# Nanobody design review: a sigma-70 region 4 domain protein

The target is an RNA polymerase sigma factor 70 region 4 type 2 domain-containing protein from Bacilli, and the sequence used may be a single domain of it. The site is mostly helical, with adjoining loops, and mixes hydrophobic, polar and charged side chains. The binder is a 123-residue nanobody.

Target sequence: MNTTDDRINAQLTKYFQTVITNAAAQYYKKKFTLIEKELSEESLNLENSLFVNELTIADITILGIPLIIENNALLQAMEKLSESEQYFLIEKFIFDKTDREIGEVLGISRQGVTNLKHRLYKRLYSQL

Starting nanobody: QVQLQESGGGLVQAGGSLRLSCTASGRTEGIWTMGWFRQAPGKEREFVATVWVGDDFTDYADSVKGRFTISRDNAKNTVYLQMNSLKPEDTAVYYCAARQLSDFDLYRHVLYWGQGTQVTVSS

Predicted structure:
């Protein structure tokens, strides 16, 4: 992979990181509420966690994570992701894994991660 | 919670072929990949091949590309490794591995290993 390809991939990674983190806002809100409930159940009202669950809405759900995606072209592209592309998206952008860590978690080689990343980015970018 | 049973290992002459299989049993829901690793004497365990259960993505180590083919039978929870044009360097214990997403809310991943099957390639 040459320096130009690396720069383009880094720019796409930063763009998708921003968009997908924002799209997962309800997931992060739910996760924060559950953690706060566990840390403070000795002194706080449990009904707040139920209220948060009632506010969850999504344009699409990927591997159980609800996403609100305002860009319709991006939404359509995400609806077409294969299972392996969905796992890469979640590990990379929701769980902040490096490409090396993704290879270890998914059980694929370094080149396999590169191939999967290119498949995902091509699919997402082609609809923008 | 998941048991992996390998079969198909053995002794073969260089240039020959073997087919390994690995069947997953137990609580197999949520397995997303199955694959093969190998460990030669005195060496670290190394990646061989992986296949996804839910799509067509496959991955191979460079040393086996073009010679080995991984495939799956999802109805039987079984993966196969067809090993052609075997070389003495392919001699190793071959381990089946499976990865399972056991908790979507906490994104817990579990890695299971089989007991291994010996492949010996004579000159």
């Amino acid at each position: 992979m040459n320096t130009t390809d690396d720069r383009i991939n880094a720019q796409l990674t930063k763009y998708f990181q921003t968009v997908i983190t924002n799209a997962a806002a309800q997931y992060y809100k739910k996760k924060f509420t559950l953690i706060e409930k566990e840390l403070s159940e000795e002194s706080l009202n449990l009904e707040n966690s139920l209220f948060v669950n009632e506010l969850t809405i999504a344009d699409i759900t990927i591997l159980g994570i609800p996403l609100i995606i305002e860009n319709n072209a991006l939404l359509q592209a995400m609806e077409k992701l294969s299972e392996s592309e969905q796992y890469f998206l979640i590990e990379k952008f929701i769980f902040d894994k490096t490409d090396r860590e993704i290879g270890e978690v998914l059980g694929i080689s370094r080149q396999g991660v590169t191939n999967l990343k290119h498949r995902l980015y091509k699919r997402l970018y082609s609809q923008l | 919670q998941v048991q992996l049973q390998e079969s198909g290992g053995g002794l073969v002459q260089a240039g020959g072929s073997l087919r390994l299989s690995c069947t997953a049993s137990g609580r197999t829901e949520g397995i997303w990949t199955m694959g093969w690793f190998r460990q030669a004497p005195g060496k670290e365990r190394e990646f061989v091949a992986t296949v996804w259960v839910g799509d067509d993505f496959t991955d191979y180590a460079d040393s086996v590309k073009g010679r080995f083919t991984i495939s799956r039978d999802n109805a039987k929870n079984t993966v196969y490794l067809q090993m052609n044009s075997l070389k003495p360097e392919d001699t190793a214990v071959y381990y089946c591995a499976a990865r399972q997403l056991s908790d979507f809310d906490l994104y817990r991943h579990v890695l299971y290993w089989g007991q291994g099957t010996q492949v010996t390639v004579s000159s």

Residues are numbered sequentially along each chain, not by an antibody scheme. All structures and binding effects here come from computation rather than measurement.

At the start, the binder's CDR2 spans target residues S82 to Y87, G107 to S109 and the helix carrying R119. CDR1 meets target Y87 and L106, while CDR3 reaches L63, I90, F95 and E104 to G107. Each step alters the template, meaning the best design so far, and is compared with it.

## 1. F57N

Swapping binder F57 in CDR2 for asparagine is predicted to weaken binding sharply. In the template, the ring lies against target S84, I108, G112, L116 and R119, whereas the variant has no reliable pose. A small polar amide is probably a poor substitute on this largely nonpolar patch. The template keeps F57.

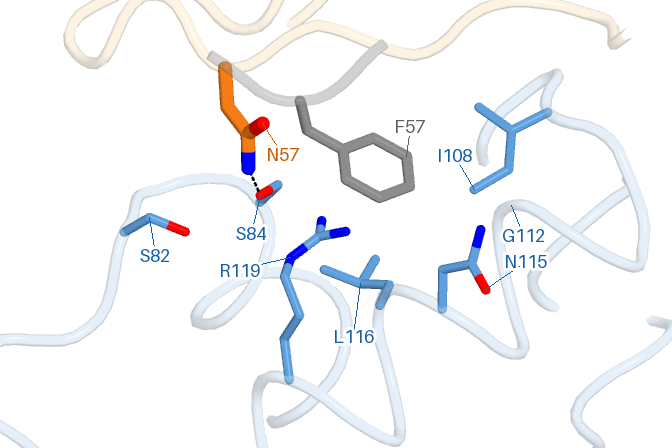
F57N, with the old side chain in gray, the new one in orange and target residues, including I108, L116 and R119, in blue. In every panel, a dashed line is a polar contact in that particular model; only those that persist from model to model count as bonds in the text.

## 2. F57L

With F57L, the design is a much poorer predicted binder. Leucine keeps the position hydrophobic, yet the model again cannot place the nanobody with confidence. This suggests that the patch around target I108, G112 and L116 needs the size or flat face of the ring as well as its nonpolar character. The swap is dropped.

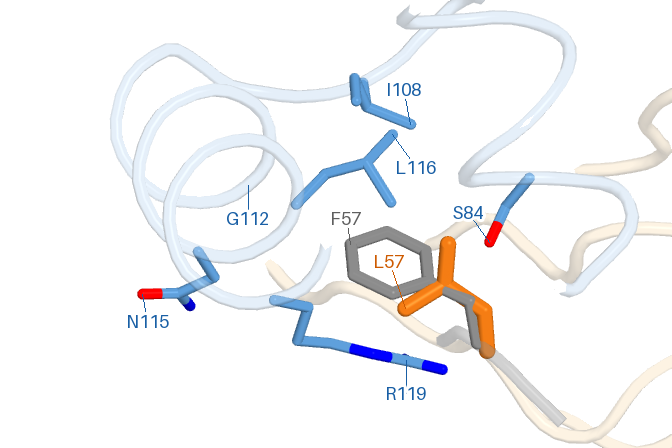
F57L laid onto the template's pose, near target I108, G112 and L116.

## 3. D55G and F57L

The modelled interface deteriorates badly when D55G and F57L are made together in CDR2. Binder D55 hydrogen-bonds to target S82 and S84 and to the backbone of E83 and S84, and glycine has no side chain to do this. No dependable pose emerges, but F57L alone has that effect, so the cost of D55G is unknown. Neither swap is kept.

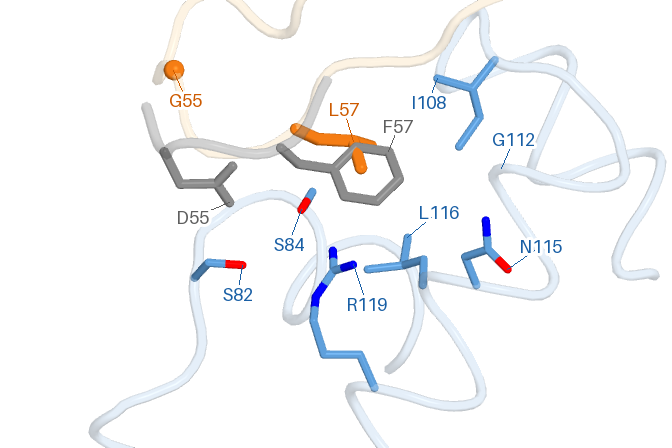
F57L and D55G, with target S82, S84, I108 and L116.

## 4. G54Q

G54Q, also in CDR2, is predicted to impair binding severely. The template's glycine makes a backbone hydrogen bond to target E83. Glutamine adds a neutral polar side chain there, and the variant's placement is too uncertain to show what it does. The contacts leave this result unexplained, and G54 stays for the next step.

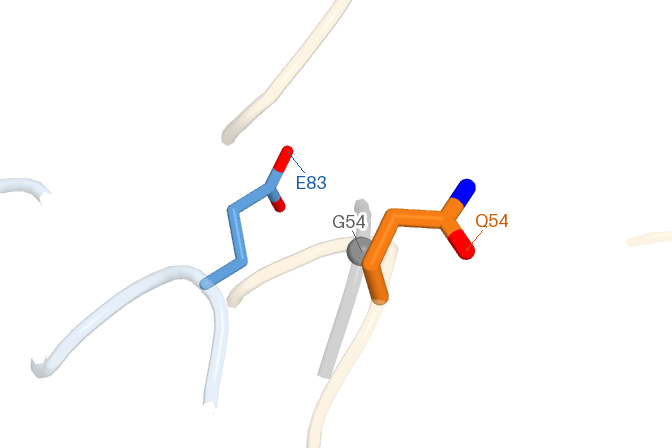
G54Q beside target E83.

## 5. R99G

The modelled interaction gets far weaker with R99G in CDR3. Binder R99 hydrogen-bonds to the backbone of target E104 and V105 and rests against V105, L106 and G107. Arginine is well suited to capping the exposed carbonyls at the end of a helix, which may be its role here. Glycine offers no such reach, no trustworthy pose is found, and the template is unchanged.

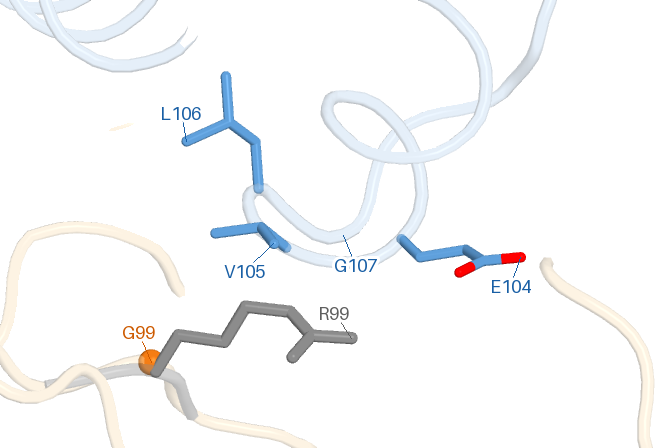
R99G laid onto the template's pose, with target E104, V105, L106 and G107.

## 6. F57R and F104M

Combining F57R in CDR2 with F104M in CDR3 gives a far poorer predicted binder. The first swap puts a charge on the I108 and L116 patch, close to the target's positive R119. The second replaces a ring touching target L63 with a flexible chain. The complex has no settled pose. The earlier steps make F57R the likelier cause, though neither swap is tested alone, and both are discarded.

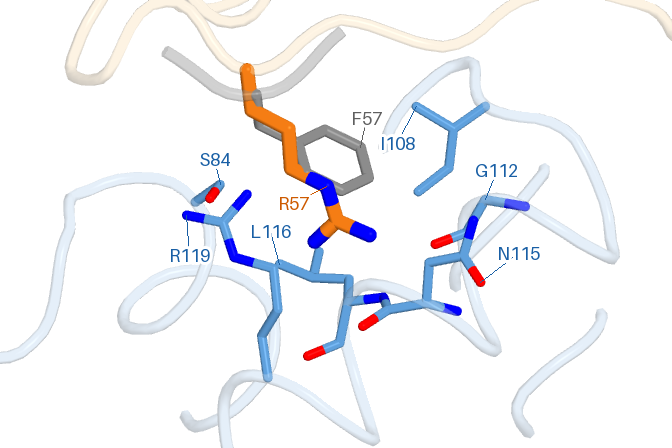
F57R laid onto the template's pose, near target I108, L116 and R119.

## 7. D56S and R99S

D56S in CDR2 and R99S in CDR3 are together predicted to weaken binding greatly. Serine cannot form the salt bridge that binder D56 makes with target R119, and it is probably too short to reach the target backbone as R99 does. The model finds no convincing pose. The result agrees with R99G, but the share due to D56S cannot be separated. The template keeps both original residues.

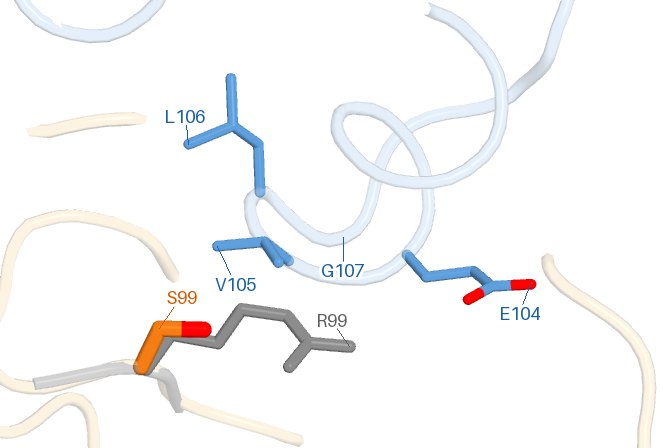
R99S laid onto the template's pose, with target E104 to G107.

## 8. D105L

D105L in CDR3 is predicted to strengthen binding. The aspartate has no consistent contact with the target. Leucine packs against target Y27 and L34, and its backbone hydrogen-bonds to Y27, while binder H109 gains contact with target Y87. Trading an unpaired charge for a hydrophobic side chain plausibly lets the loop use more nonpolar surface. This variant becomes the template.

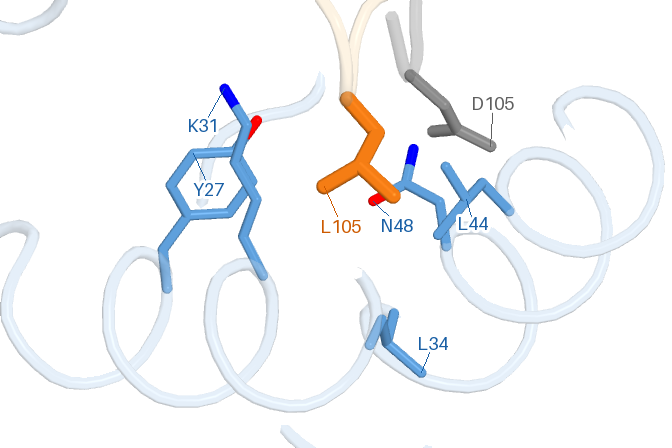
D105L, with target Y27, K31, L34, L44 and N48.

## 9. W32M

The modelled interface improves with W32M in CDR1. Methionine touches target Y87 and L106 just as tryptophan does, so the differences lie elsewhere. Binder T33 gains a hydrogen bond to the backbone of target L106, T50 meets target G107 and F57 reaches target N115, although binder H109 leaves Y87. A less bulky residue may let its neighbours settle closer. M32 is carried forward.

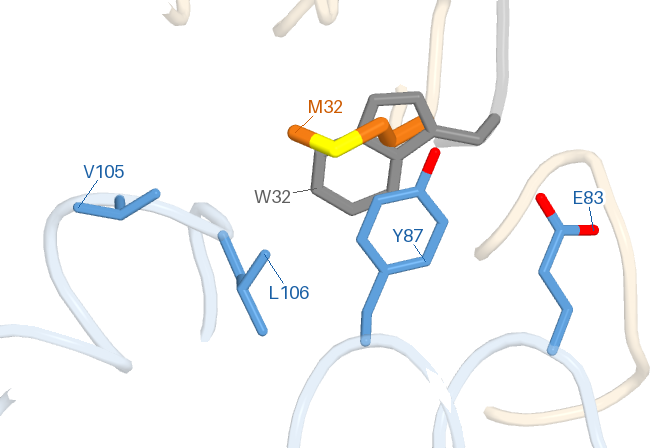
W32M among target E83, Y87, V105 and L106.

## 10. M32Y and G54R

M32Y in CDR1 and G54R in CDR2 together yield a better predicted binder. Tyrosine preserves the packing on target Y87 and L106. Arginine lies against target E83 and forms a salt bridge with it, in place of glycine's backbone hydrogen bond. Binder D55 also pairs with target R119, R99 bonds to the target L106 backbone and H109 returns to Y87. The new T33 and T50 contacts lapse, as does D55's packing on target S82.

Position 54 can evidently hold a long side chain, and charge pairing may be what separates arginine from glutamine. Neither swap can be credited alone, and both enter the template.

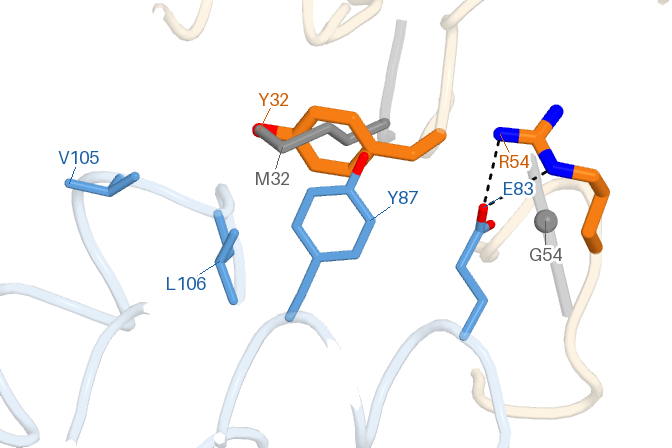
M32Y and G54R, with target E83, Y87, V105 and L106.

## 11. W52F and F104I

The modelled interaction gets stronger with W52F in CDR2 and F104I in CDR3. The smaller ring at 52 still covers target S84, Y87 and L106 but no longer touches E83. Isoleucine keeps the contacts with target L63 and G64 that F104 has by this stage.

Binder Y32 and T33 gain hydrogen bonds to the backbone of target V105 and L106, respectively, and framework F47 gains packing on target I108. The D55 salt bridge, the R99 bond to target L106 and binder L101's contact with target Y87 are lost. Reduced bulk may allow a closer fit, though the two swaps cannot be told apart. Both are adopted.

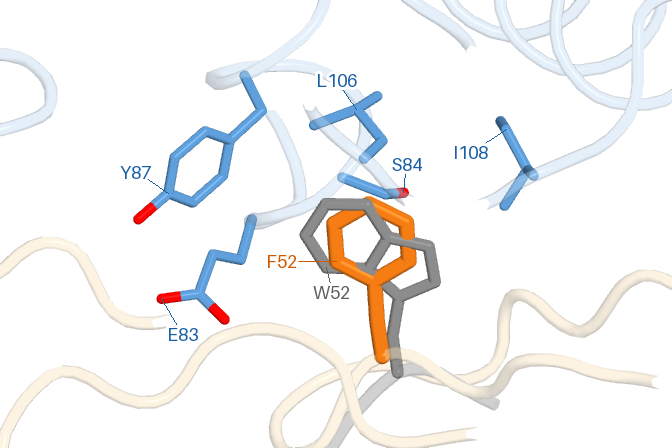
W52F, with target E83, S84, Y87, L106 and I108.

## 12. Y107G

Y107G in CDR3 leaves predicted binding about the same. The tyrosine contacts target L63, I90, E91 and F95 and hydrogen-bonds to E91, while glycine only grazes F95. Binder I104 moves from target L63 and G64 to I65 and gains a backbone hydrogen bond to target Y27. Binder L101 regains target Y87, and F57 loses R119. A rearranged CDR3 may make up for the missing ring. With no clear gain, the template keeps Y107.

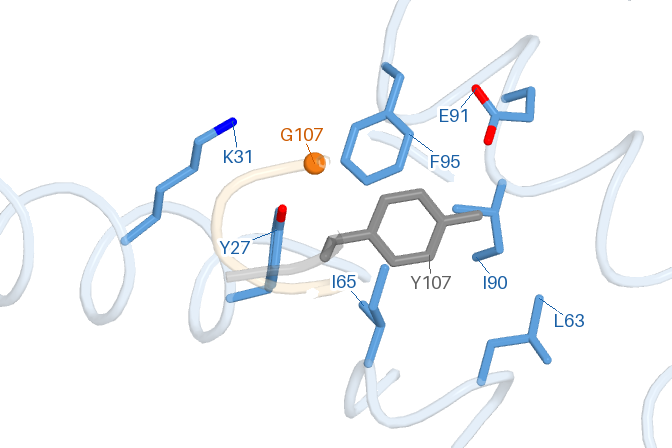
Y107G, with target residues including L63, I90, E91 and F95.

## 13. Y107T

With Y107T, the modelled interaction is essentially unchanged. Of the tyrosine's partners, threonine retains only target F95. Binder L105 picks up target K31 and a backbone hydrogen bond to Y27, and binder L106 meets target L63. Meanwhile, binder I104 leaves L63 and G64, and R99 loses its bond to target V105. Again the loop appears to trade one set of contacts for another. The template stands.

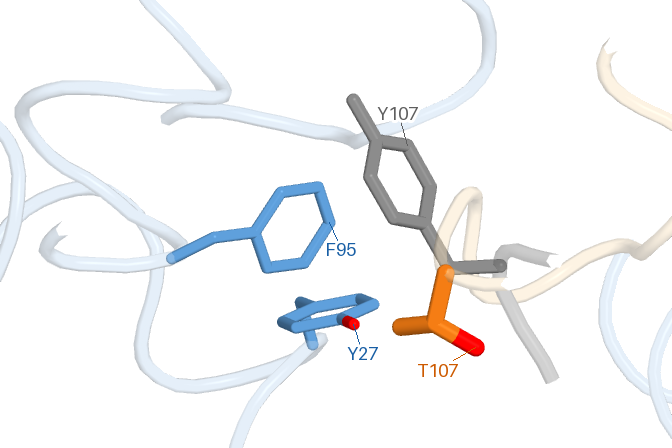
Y107T, with the earlier binder laid onto the new pose, near target Y27 and F95.

## 14. Q100E

Q100E in CDR3 makes no appreciable difference to predicted binding. Neither glutamine nor glutamate holds a lasting contact with the target, so the added charge presumably has little to act on. Nearby, binder L105 gains target L34 and I104 loses target L63. The swap is not retained.

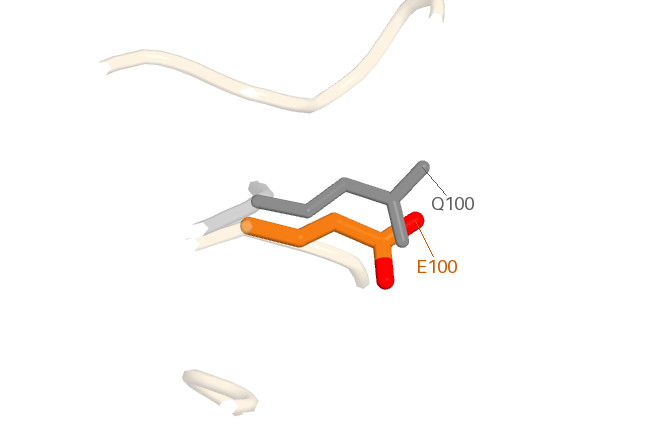
Q100E, with no target residue close enough to be drawn.

## 15. D59G and I104F

Pairing D59G in CDR2 with I104F in CDR3 is predicted to impair binding heavily. Binder D59 packs on target I108 and hydrogen-bonds to both the side chain and backbone of S109, and glycine keeps none of this. Phenylalanine at 104 only brushes target L63 and G64. Binder R99 gains packing on target V105, while F57 loses N115. Since earlier templates tolerate F104, the loss of D59 is the likelier cause, but this is not isolated. Both swaps are rejected.

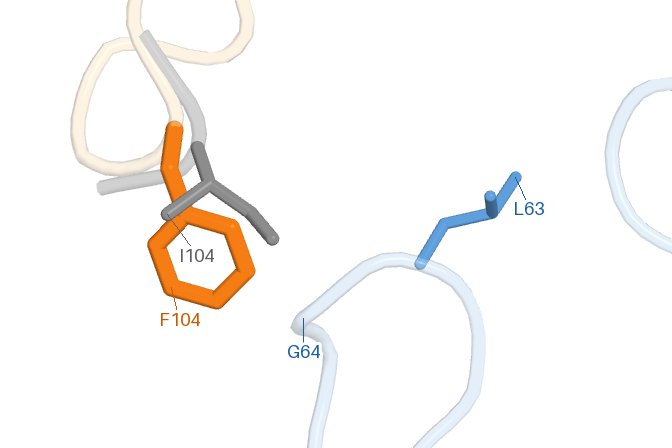
I104F beside target L63 and G64.

## The resulting design

The best design is the template from step 11, which differs from the start by W32Y, W52F, G54R, F104I and D105L. It is a far better predicted binder, and its interface is modelled with confidence. In the final model, binder L105 rests on target N48 rather than Y27 and L34, so its exact partners are uncertain.

Final nanobody: QVQLQESGGGLVQAGGSLRLSCTASGRTEGIYTMGWFRQAPGKEREFVATVFVRDDFTDYADSVKGRFTISRDNAKNTVYLQMNSLKPEDTAVYYCAARQLSDILLYRHVLYWGQGTQVTVSS

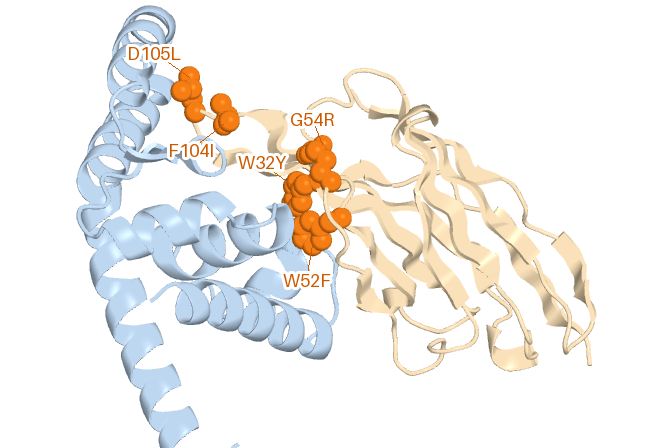
The whole final complex, with the target in pale blue, the binder in pale orange and the side chains that differ from the start as orange spheres.

## What this target wants

The predictions favor an aromatic ring at binder position 57, against target I108, G112 and L116, and an arginine at 99 that reaches the backbone of target E104 and V105. They also favor keeping the CDR2 aspartates: D55 at target S82 and S84, D56 at R119 and D59 at S109. That evidence is less direct, because each is changed only alongside another swap.

Around target Y87 and L106, the preferred designs have side chains smaller than tryptophan, with tyrosine or methionine at binder 32 and phenylalanine at 52. They place arginine at 54, opposite target E83, and hydrophobic residues at binder 104 and 105. Of these choices, only M32 and L105 are supported by single swaps. Binder positions 100 and 107 tolerate the changes tried, even though Y107 lies well within the interface.

The models argue against replacing F57 with a small polar or aliphatic residue, shortening R99, putting glutamine at 54 or leaving an unpaired aspartate at 105.